Q: What surface does this antibody Fv cover on its target, a MarR family transcriptional regulator from a Thermoprotei archaeon?

A: It covers a largely polar patch of helices and neighbouring strand and loop residues, with acidic and basic side chains intermixed. All structures and binding changes here come from computation on predicted interfaces, not from measurement.

Q: The target sequence is: MGCNIDEHAVITLLHSLAAISPSKARSIHELASYLKCKIEDIKGILNRLHEEGYVDKVDNKFFLATKGWLKVLMYYT

The starting binder is: VH: EVQLVESGGGLVQPGGSLRLSCAASGFTFSDSEMSWVRQAPGKGLEWVATISLGGRFTYYLDSVKGRFTISRDSSKNTLYLQMNSLRAEDTAVYYCAPDDESGLRYWGQGTLVTVSS VL: DIQMTQSPSSLSASVGDRVTITCKASQNIEGDLAWYQQKPGKAPKTLIYLGSKLATGVPSRFSGSGSGTDFTLTISSLQPEDFATYFCLQQDSTPLTFGQGTKVEIK

The two are predicted to dock like this:
Amino acid sequence: MGCNIDEHAVITLLHSLAAISPSKARSIHELASYLKCKIEDIKGILNRLHEEGYVDKVDNKFFLATKGWLKVLMYYT
Amino acid sequence: EVQLVESGGGLVQPGGSLRLSCAASGFTFSDSEMSWVRQAPGKGLEWVATISLGGRFTYYLDSVKGRFTISRDSSKNTLYLQMNSLRAEDTAVYYCAPDDESGLRYWGQGTLVTVSS
Amino acid sequence: DIQMTQSPSSLSASVGDRVTITCKASQNIEGDLAWYQQKPGKAPKTLIYLGSKLATGVPSRFSGSGSGTDFTLTISSLQPEDFATYFCLQQDSTPLTFGQGTKVEIK
């Protein structure tokens, strides 16, 4: 019963929520709820995205960094 | 089996320095954020610092910021805490802990740092 | 910073008693609350994570409940090995903060 979500799904969700600034950052609980996944299923993905620079973190809430926002644009071209 | 072994504690004068090490095994080191937590004798627990998976991001308790530096070496499965300008209030047992999907689940046995004139 | 207020600071109970320890967060931490047990001279041991999930190898007499700001650790039937100090930890935001601890003693 695993959540079959990848980095693409998480980046796309953050974009759709307009989570692109510190004031719009979303908690892992909120993201897990939207994805219908357990927190355990997406925590590793979020931490990897953060380390790679696609996602920024403020007070353990997440939003798209510039690199992540540009990645979304590539999905639609 | 997860194992965490802290070392490098000791007695040091105020203003001195120490470097703590945490040797980790039994899990994929590069997949975990790592934290230092301390406990003054007879007191509660206090988070000190956290380092991201690759070490790109670090976070510190305000009272240690600028004095302590957390780092990691994935080739050695080792977490470090460089402590400079030590103060009496830094006296504590220092624990390392991986932050995995269950939070701070595993803790080492700790290493004692005593800062005394 | 999020303050964690734990109560009581100590308690005495008999083997077999139901023991309840509470933590109150100064702001909403959703479910980002863990509970730890610490015996003298030993490192803390994880009991509960994410407010209510039982850590591997922890006896089922331990349970966690609550969300938002008010959280409870319950020991349904206290055993002799449960003498320890118990701490909560919020992991919602940095700095991570612990409750001050609850010492559980046998009467």

How do we name their residues?

A: Binder residues are marked heavy or light, and unmarked ones are the target's. Numbering runs sequentially along each chain.

Q: The first step swaps heavy Asp31 to Gly, heavy Gly55 to Asp and heavy Glu101 to Asp. Has binding improved over the start?

A: No, predicted binding has declined sharply. Heavy Asp31 forms a salt bridge with Arg48 that glycine cannot make, heavy Gly55 grazes Glu51, and heavy Glu101 rests against Glu40. The variant has no reliable pose, and no single swap can be blamed.

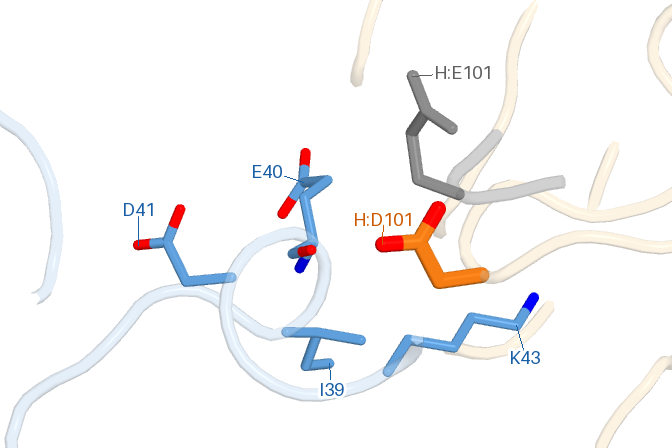
Heavy Glu101 to Asp is overlaid on the earlier pose near Glu40 and Lys43, with the old side chain gray, the new orange and target residues blue. Here and below, any dashes link polar atoms that lie close in one sampled model; the text follows the consensus of the predictions, so the two can differ.

Q: If we swap heavy Gly54 to Glu, should we expect improvement?

A: No, expect a large decline. This CDR-H2 glycine hydrogen-bonds to Glu51 through its backbone. The variant's pose is uncertain, but a carboxylate beside Glu51 and Glu52 would plausibly be repelled.

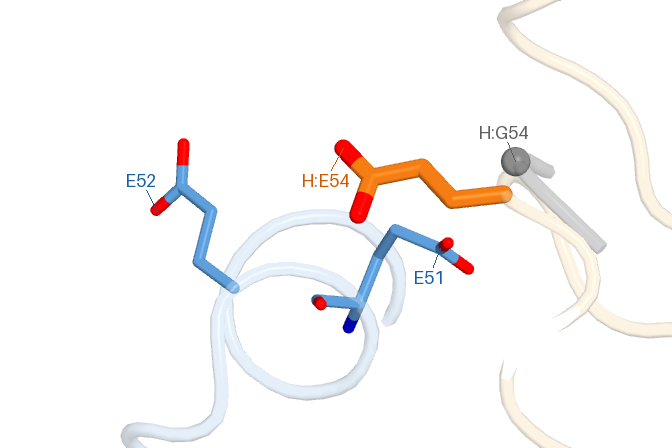
Heavy Gly54 to Glu is overlaid on the earlier pose beside Glu51 and Glu52.

Q: Does light Tyr49 to Arg reduce binding?

A: Yes, it reduces predicted binding. This framework tyrosine only brushes Glu40. Arginine might seem a natural partner for that acid, but no dependable pose emerges, so the contacts leave the decline unexplained.

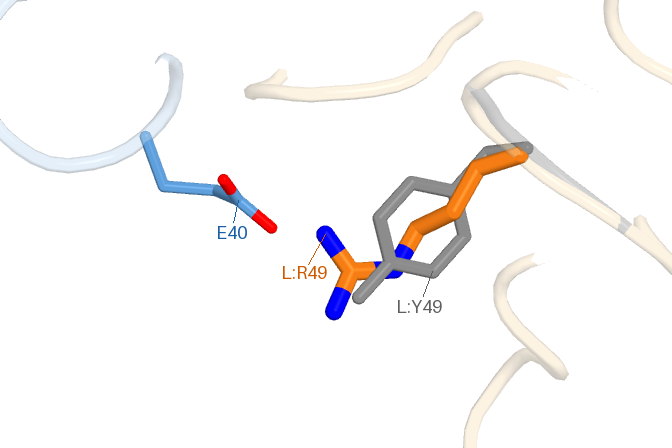
Light Tyr49 to Arg is overlaid on the earlier pose near Glu40.

Q: Has binding improved with heavy Arg56 to Lys and heavy Asp99 to Tyr?

A: No, modelled binding has fallen steeply. Heavy Arg56 lies against Glu51 and hydrogen-bonds with it, while heavy Asp99 in CDR-H3 pairs with Lys43. Lysine keeps the positive charge, but tyrosine cannot form a salt bridge. With the pose unresolved, either swap could be responsible.

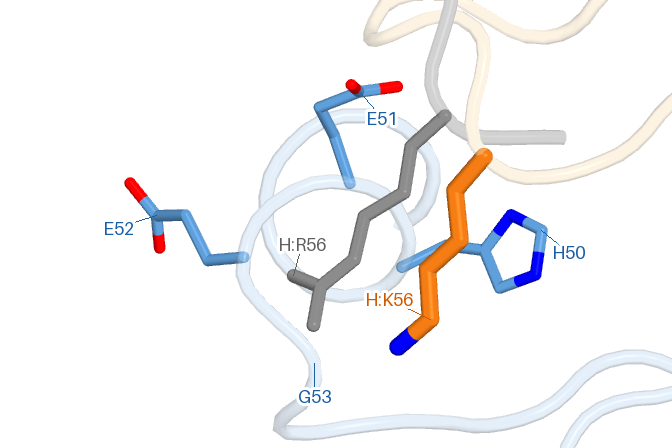
Heavy Arg56 to Lys is overlaid on the earlier pose by His50, Glu51 and Glu52.

Q: Should we expect heavy Glu33 to Lys to help?

A: No, expect a large drop. This CDR-H1 glutamate forms a salt bridge with Lys57. The new pose is unclear, but reversing the charge probably turns attraction into repulsion.

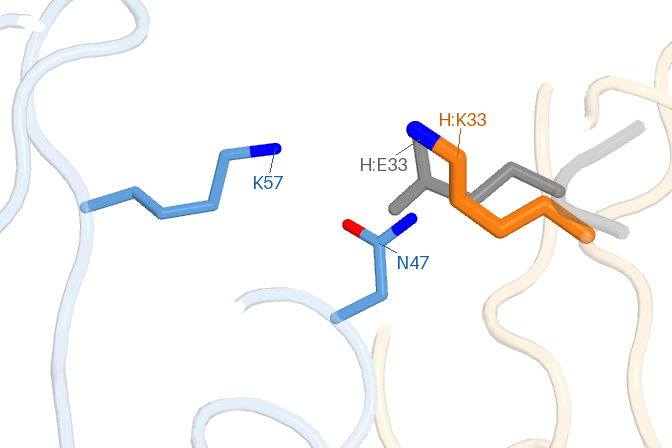
Heavy Glu33 to Lys is shown with Asn47 and Lys57.

Q: Does combining heavy Asp31 to Ser, light Leu50 to Pro and light Ser93 to Asp reduce binding?

A: Yes, the prediction is much weaker. The original residues pair with Arg48, lean on Ile39 and touch Asp59, respectively. Losing a charge, constraining CDR-L2 with proline and setting acid beside acid could each hurt, but there is no trustworthy pose to inspect.

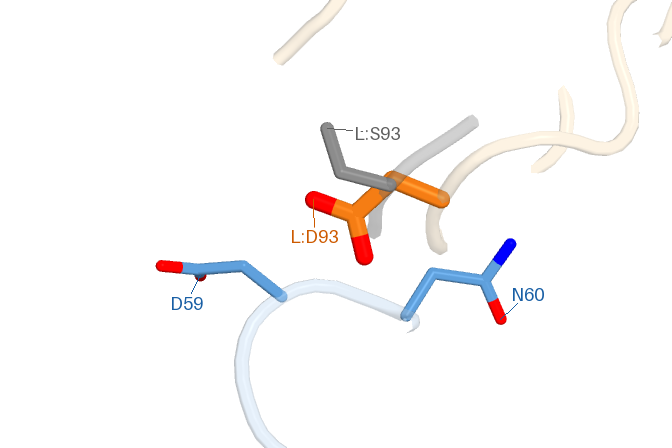
Light Ser93 to Asp is shown with Asp59 and Asn60.

Q: Has binding improved in the light Tyr49 to Met version?

A: Yes, predicted binding has improved greatly, making this the best design so far. Tyrosine skims Glu40, whereas methionine makes no lasting target contact. Asn60 gains a hydrogen bond from light Asp32 and loses one to the backbone of light Asp92. A flexible, neutral side chain may let nearby loops settle differently, though the contacts hardly explain so large a gain.

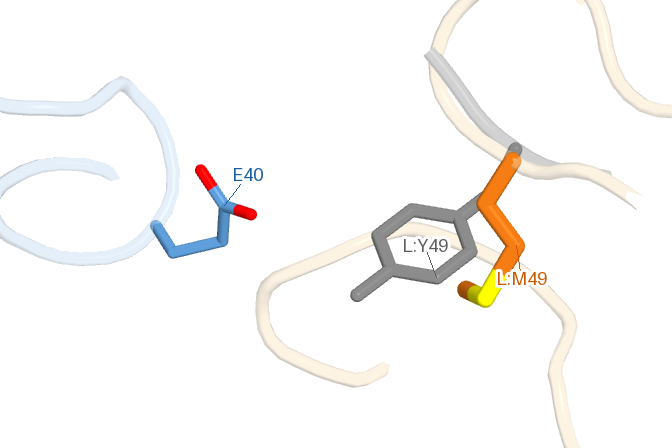
Light Tyr49 to Met is shown with Glu40.

Q: If we add light Glu30 to Asp, should we expect a better binder?

A: No, expect a decline. The shorter CDR-L1 side chain still rests on His29 but loses the hydrogen bond to Ser27, presumably for lack of reach. Asn60 also switches back from light Asp32 to light Asp92.

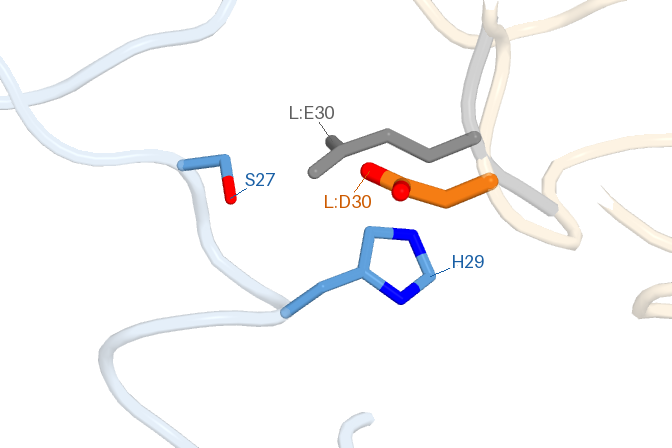
Light Glu30 to Asp is shown with Ser27 and His29.

Q: Does heavy Gly55 to Arg weaken binding?

A: Yes, it greatly weakens modelled binding. In the best design so far, this glycine's backbone hydrogen-bonds to Glu51. Arginine only grazes that residue, and heavy Leu53 loses its packing against Arg48. The loop may need glycine's backbone freedom here.

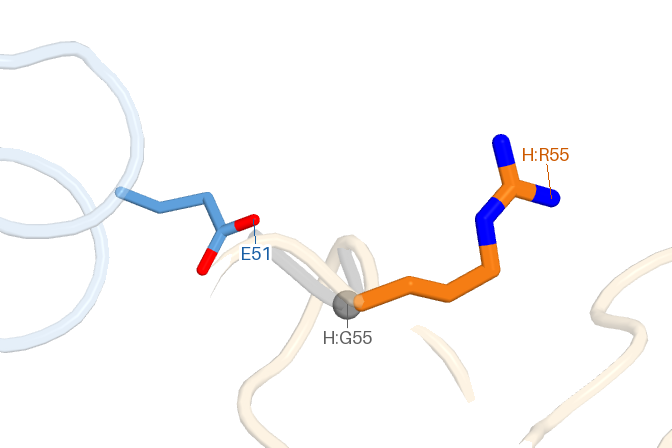
Heavy Gly55 to Arg is shown with Glu51.

Q: Against the best design so far, has heavy Tyr59 to Leu improved binding?

A: No, computed binding has declined sharply. Tyrosine has only a glancing contact with His50, and the variant cannot be placed with confidence. The ring may support CDR-H2, but its target contact alone does not explain the loss.

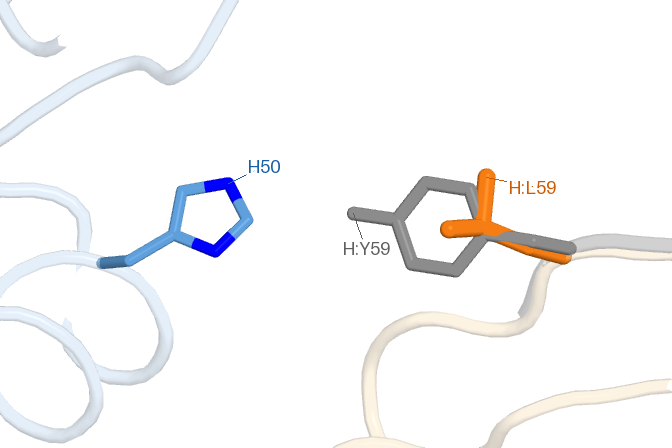
Heavy Tyr59 to Leu is overlaid on the earlier pose near His50.

Q: Should we expect improvement from heavy Gly54 to Lys with light Asp92 to His?

A: Yes, improvement is expected, and both swaps carry forward. Heavy Lys54 keeps the backbone hydrogen bond to Glu51 and adds packing against it. Light His92, like the aspartate, just brushes Asp59 and Asn60. Both swaps plausibly suit their acidic neighbours, though neither is tested alone. The gain comes despite losing the salt bridges from heavy Asp31 to Arg48 and heavy Glu33 to Lys57.

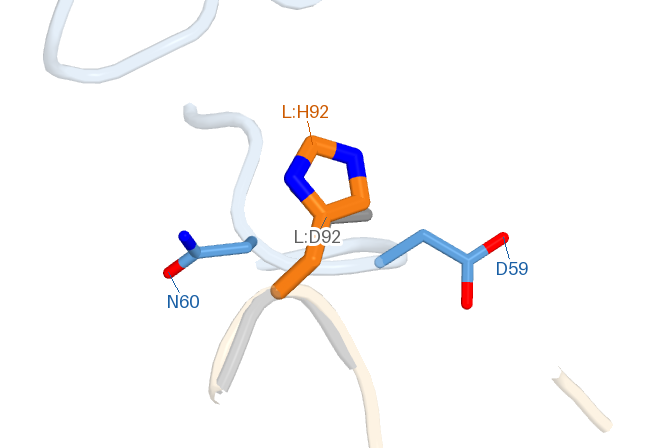
Light Asp92 to His is shown with Asp59 and Asn60.

Q: Do light Asp32 to Asn, light Leu50 to Ile and light Gln91 to Glu together reduce binding?

A: Yes, they reduce predicted binding substantially. Light Asn32 keeps the hydrogen bonds to His29 and Asn60 but stops packing against His29. Light Ile50 only skims Ile39 and Glu40, where leucine sits against Glu40. Light Glu91 brushes Asn60, where glutamine has no stable contact. Looser packing may contribute, but the swaps' effects cannot be separated.

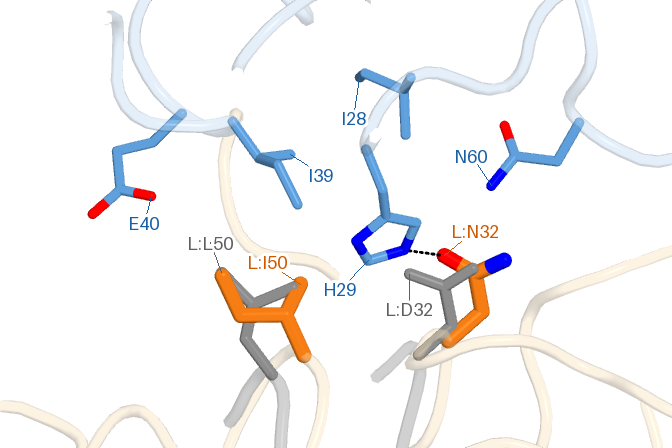
Light Asp32 to Asn and light Leu50 to Ile are shown with His29, Ile39, Glu40 and Asn60.

Q: Has binding improved with light Asp32 to Leu alone?

A: No, predicted binding has declined. Leucine gives up aspartate's hydrogen bonds to His29 and Asn60 and its packing on His29, gaining only faint contact with Ile28 and Ile39. Heavy Gly55 also loses its bond to Glu51. This site seems to prefer a polar partner.

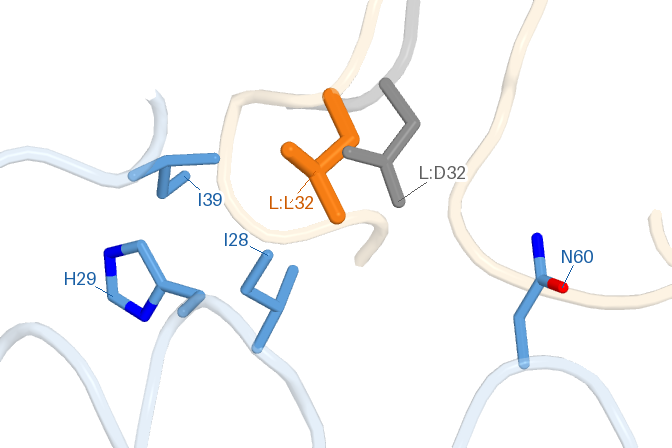
Light Asp32 to Leu is shown with Ile28, His29, Ile39 and Asn60.

Q: If we introduce heavy Phe57 to His, light Thr94 to Asp and light Pro95 to Leu, should the binder improve?

A: Yes, improvement is expected, and this becomes the best design so far. Heavy His57 keeps phenylalanine's packing on His50 and adds hydrogen bonds to its side chain and backbone. Unlike threonine, light Asp94 engages the target, forming a salt bridge with Lys57, packing against Asn60 and hydrogen-bonding to its backbone. Light position 95 makes no steady contact before or after.

The backbone of light His92 also bonds to Asn60, while light Glu30 loses its bond to Ser27. The new polar contacts probably help, but the credit belongs to the combination.

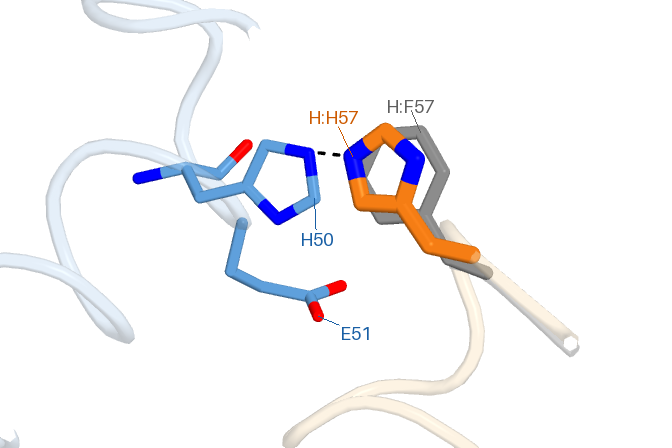
Heavy Phe57 to His is shown with His50 and Glu51.

Q: Does the set of heavy Glu101 to Thr, light Asp32 to Leu and light Ser93 to Ala reduce binding?

A: Yes, it reduces computed binding. Heavy Thr101 still rests on Glu40 and adds Lys43. Light Leu32 trades its predecessor's hydrogen bond and packing at His29 for packing on Ile28, Ile39 and Asn60. Light Ala93 grazes only Asp59, where serine also brushes Asn60.

Light His92 engages Asp59 and Asn60 more closely, but heavy Asp100 loses its backbone bond to Lys43, light Glu30 leaves His29, and light Leu50 leaves Glu40. These losses apparently outweigh the gains.

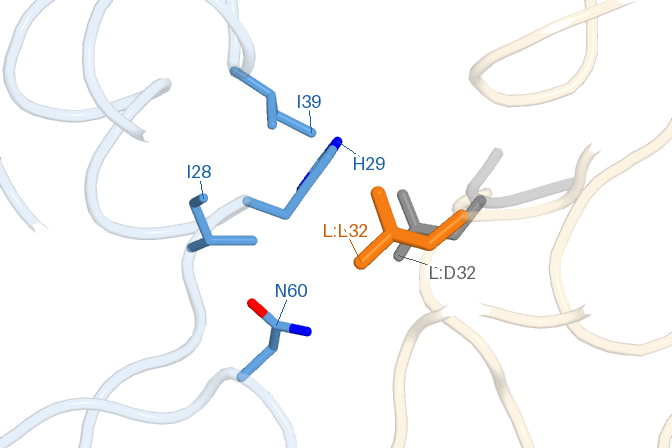
Light Asp32 to Leu is shown among Ile28, His29, Ile39 and Asn60.

Q: Which design comes out best overall?

A: The one combining heavy Lys54 and His57 with light Met49, His92, Asp94 and Leu95. Its interface is modelled with confidence, and it is predicted to bind far better than the start.

Its sequence is: VH: EVQLVESGGGLVQPGGSLRLSCAASGFTFSDSEMSWVRQAPGKGLEWVATISLKGRHTYYLDSVKGRFTISRDSSKNTLYLQMNSLRAEDTAVYYCAPDDESGLRYWGQGTLVTVSS VL: DIQMTQSPSSLSASVGDRVTITCKASQNIEGDLAWYQQKPGKAPKTLIMLGSKLATGVPSRFSGSGSGTDFTLTISSLQPEDFATYFCLQQHSDLLTFGQGTKVEIK

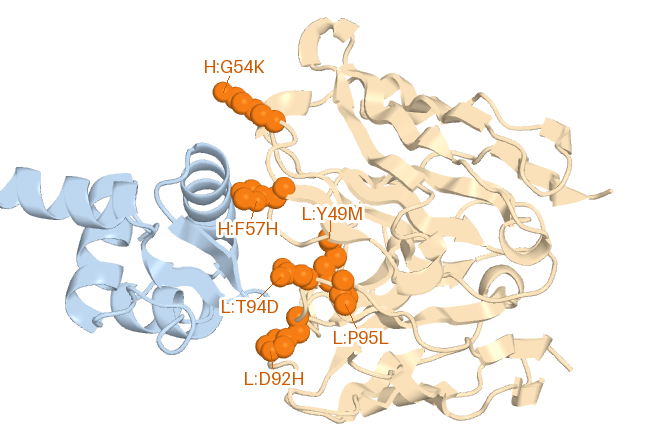
The final complex shows the target in pale blue, the binder in pale orange and the changed side chains as orange spheres.

Q: What does this target want from a binder?

A: The predictions favor a CDR-H2 that wraps Glu51 in hydrogen bonds, with heavy Ser52 and Leu53, basic side chains at heavy 54 and 56, and glycine kept at heavy 55. A polar ring at heavy 57 suits His50. Acids meet the target's lysines, heavy Asp99 at Lys43 and light Asp94 at Lys57, while light Lys53 pairs with Glu40 and light Leu50 covers Ile39. Around His29, they favor light Glu30 and Asp32, and in the framework, methionine at light 49.

They disfavor like charges facing each other, as with glutamate at heavy 54 or lysine at heavy 33. They also disfavor arginine at heavy 55 or light 49, a shorter acid at light 30, and leucine at light 32 or heavy 59.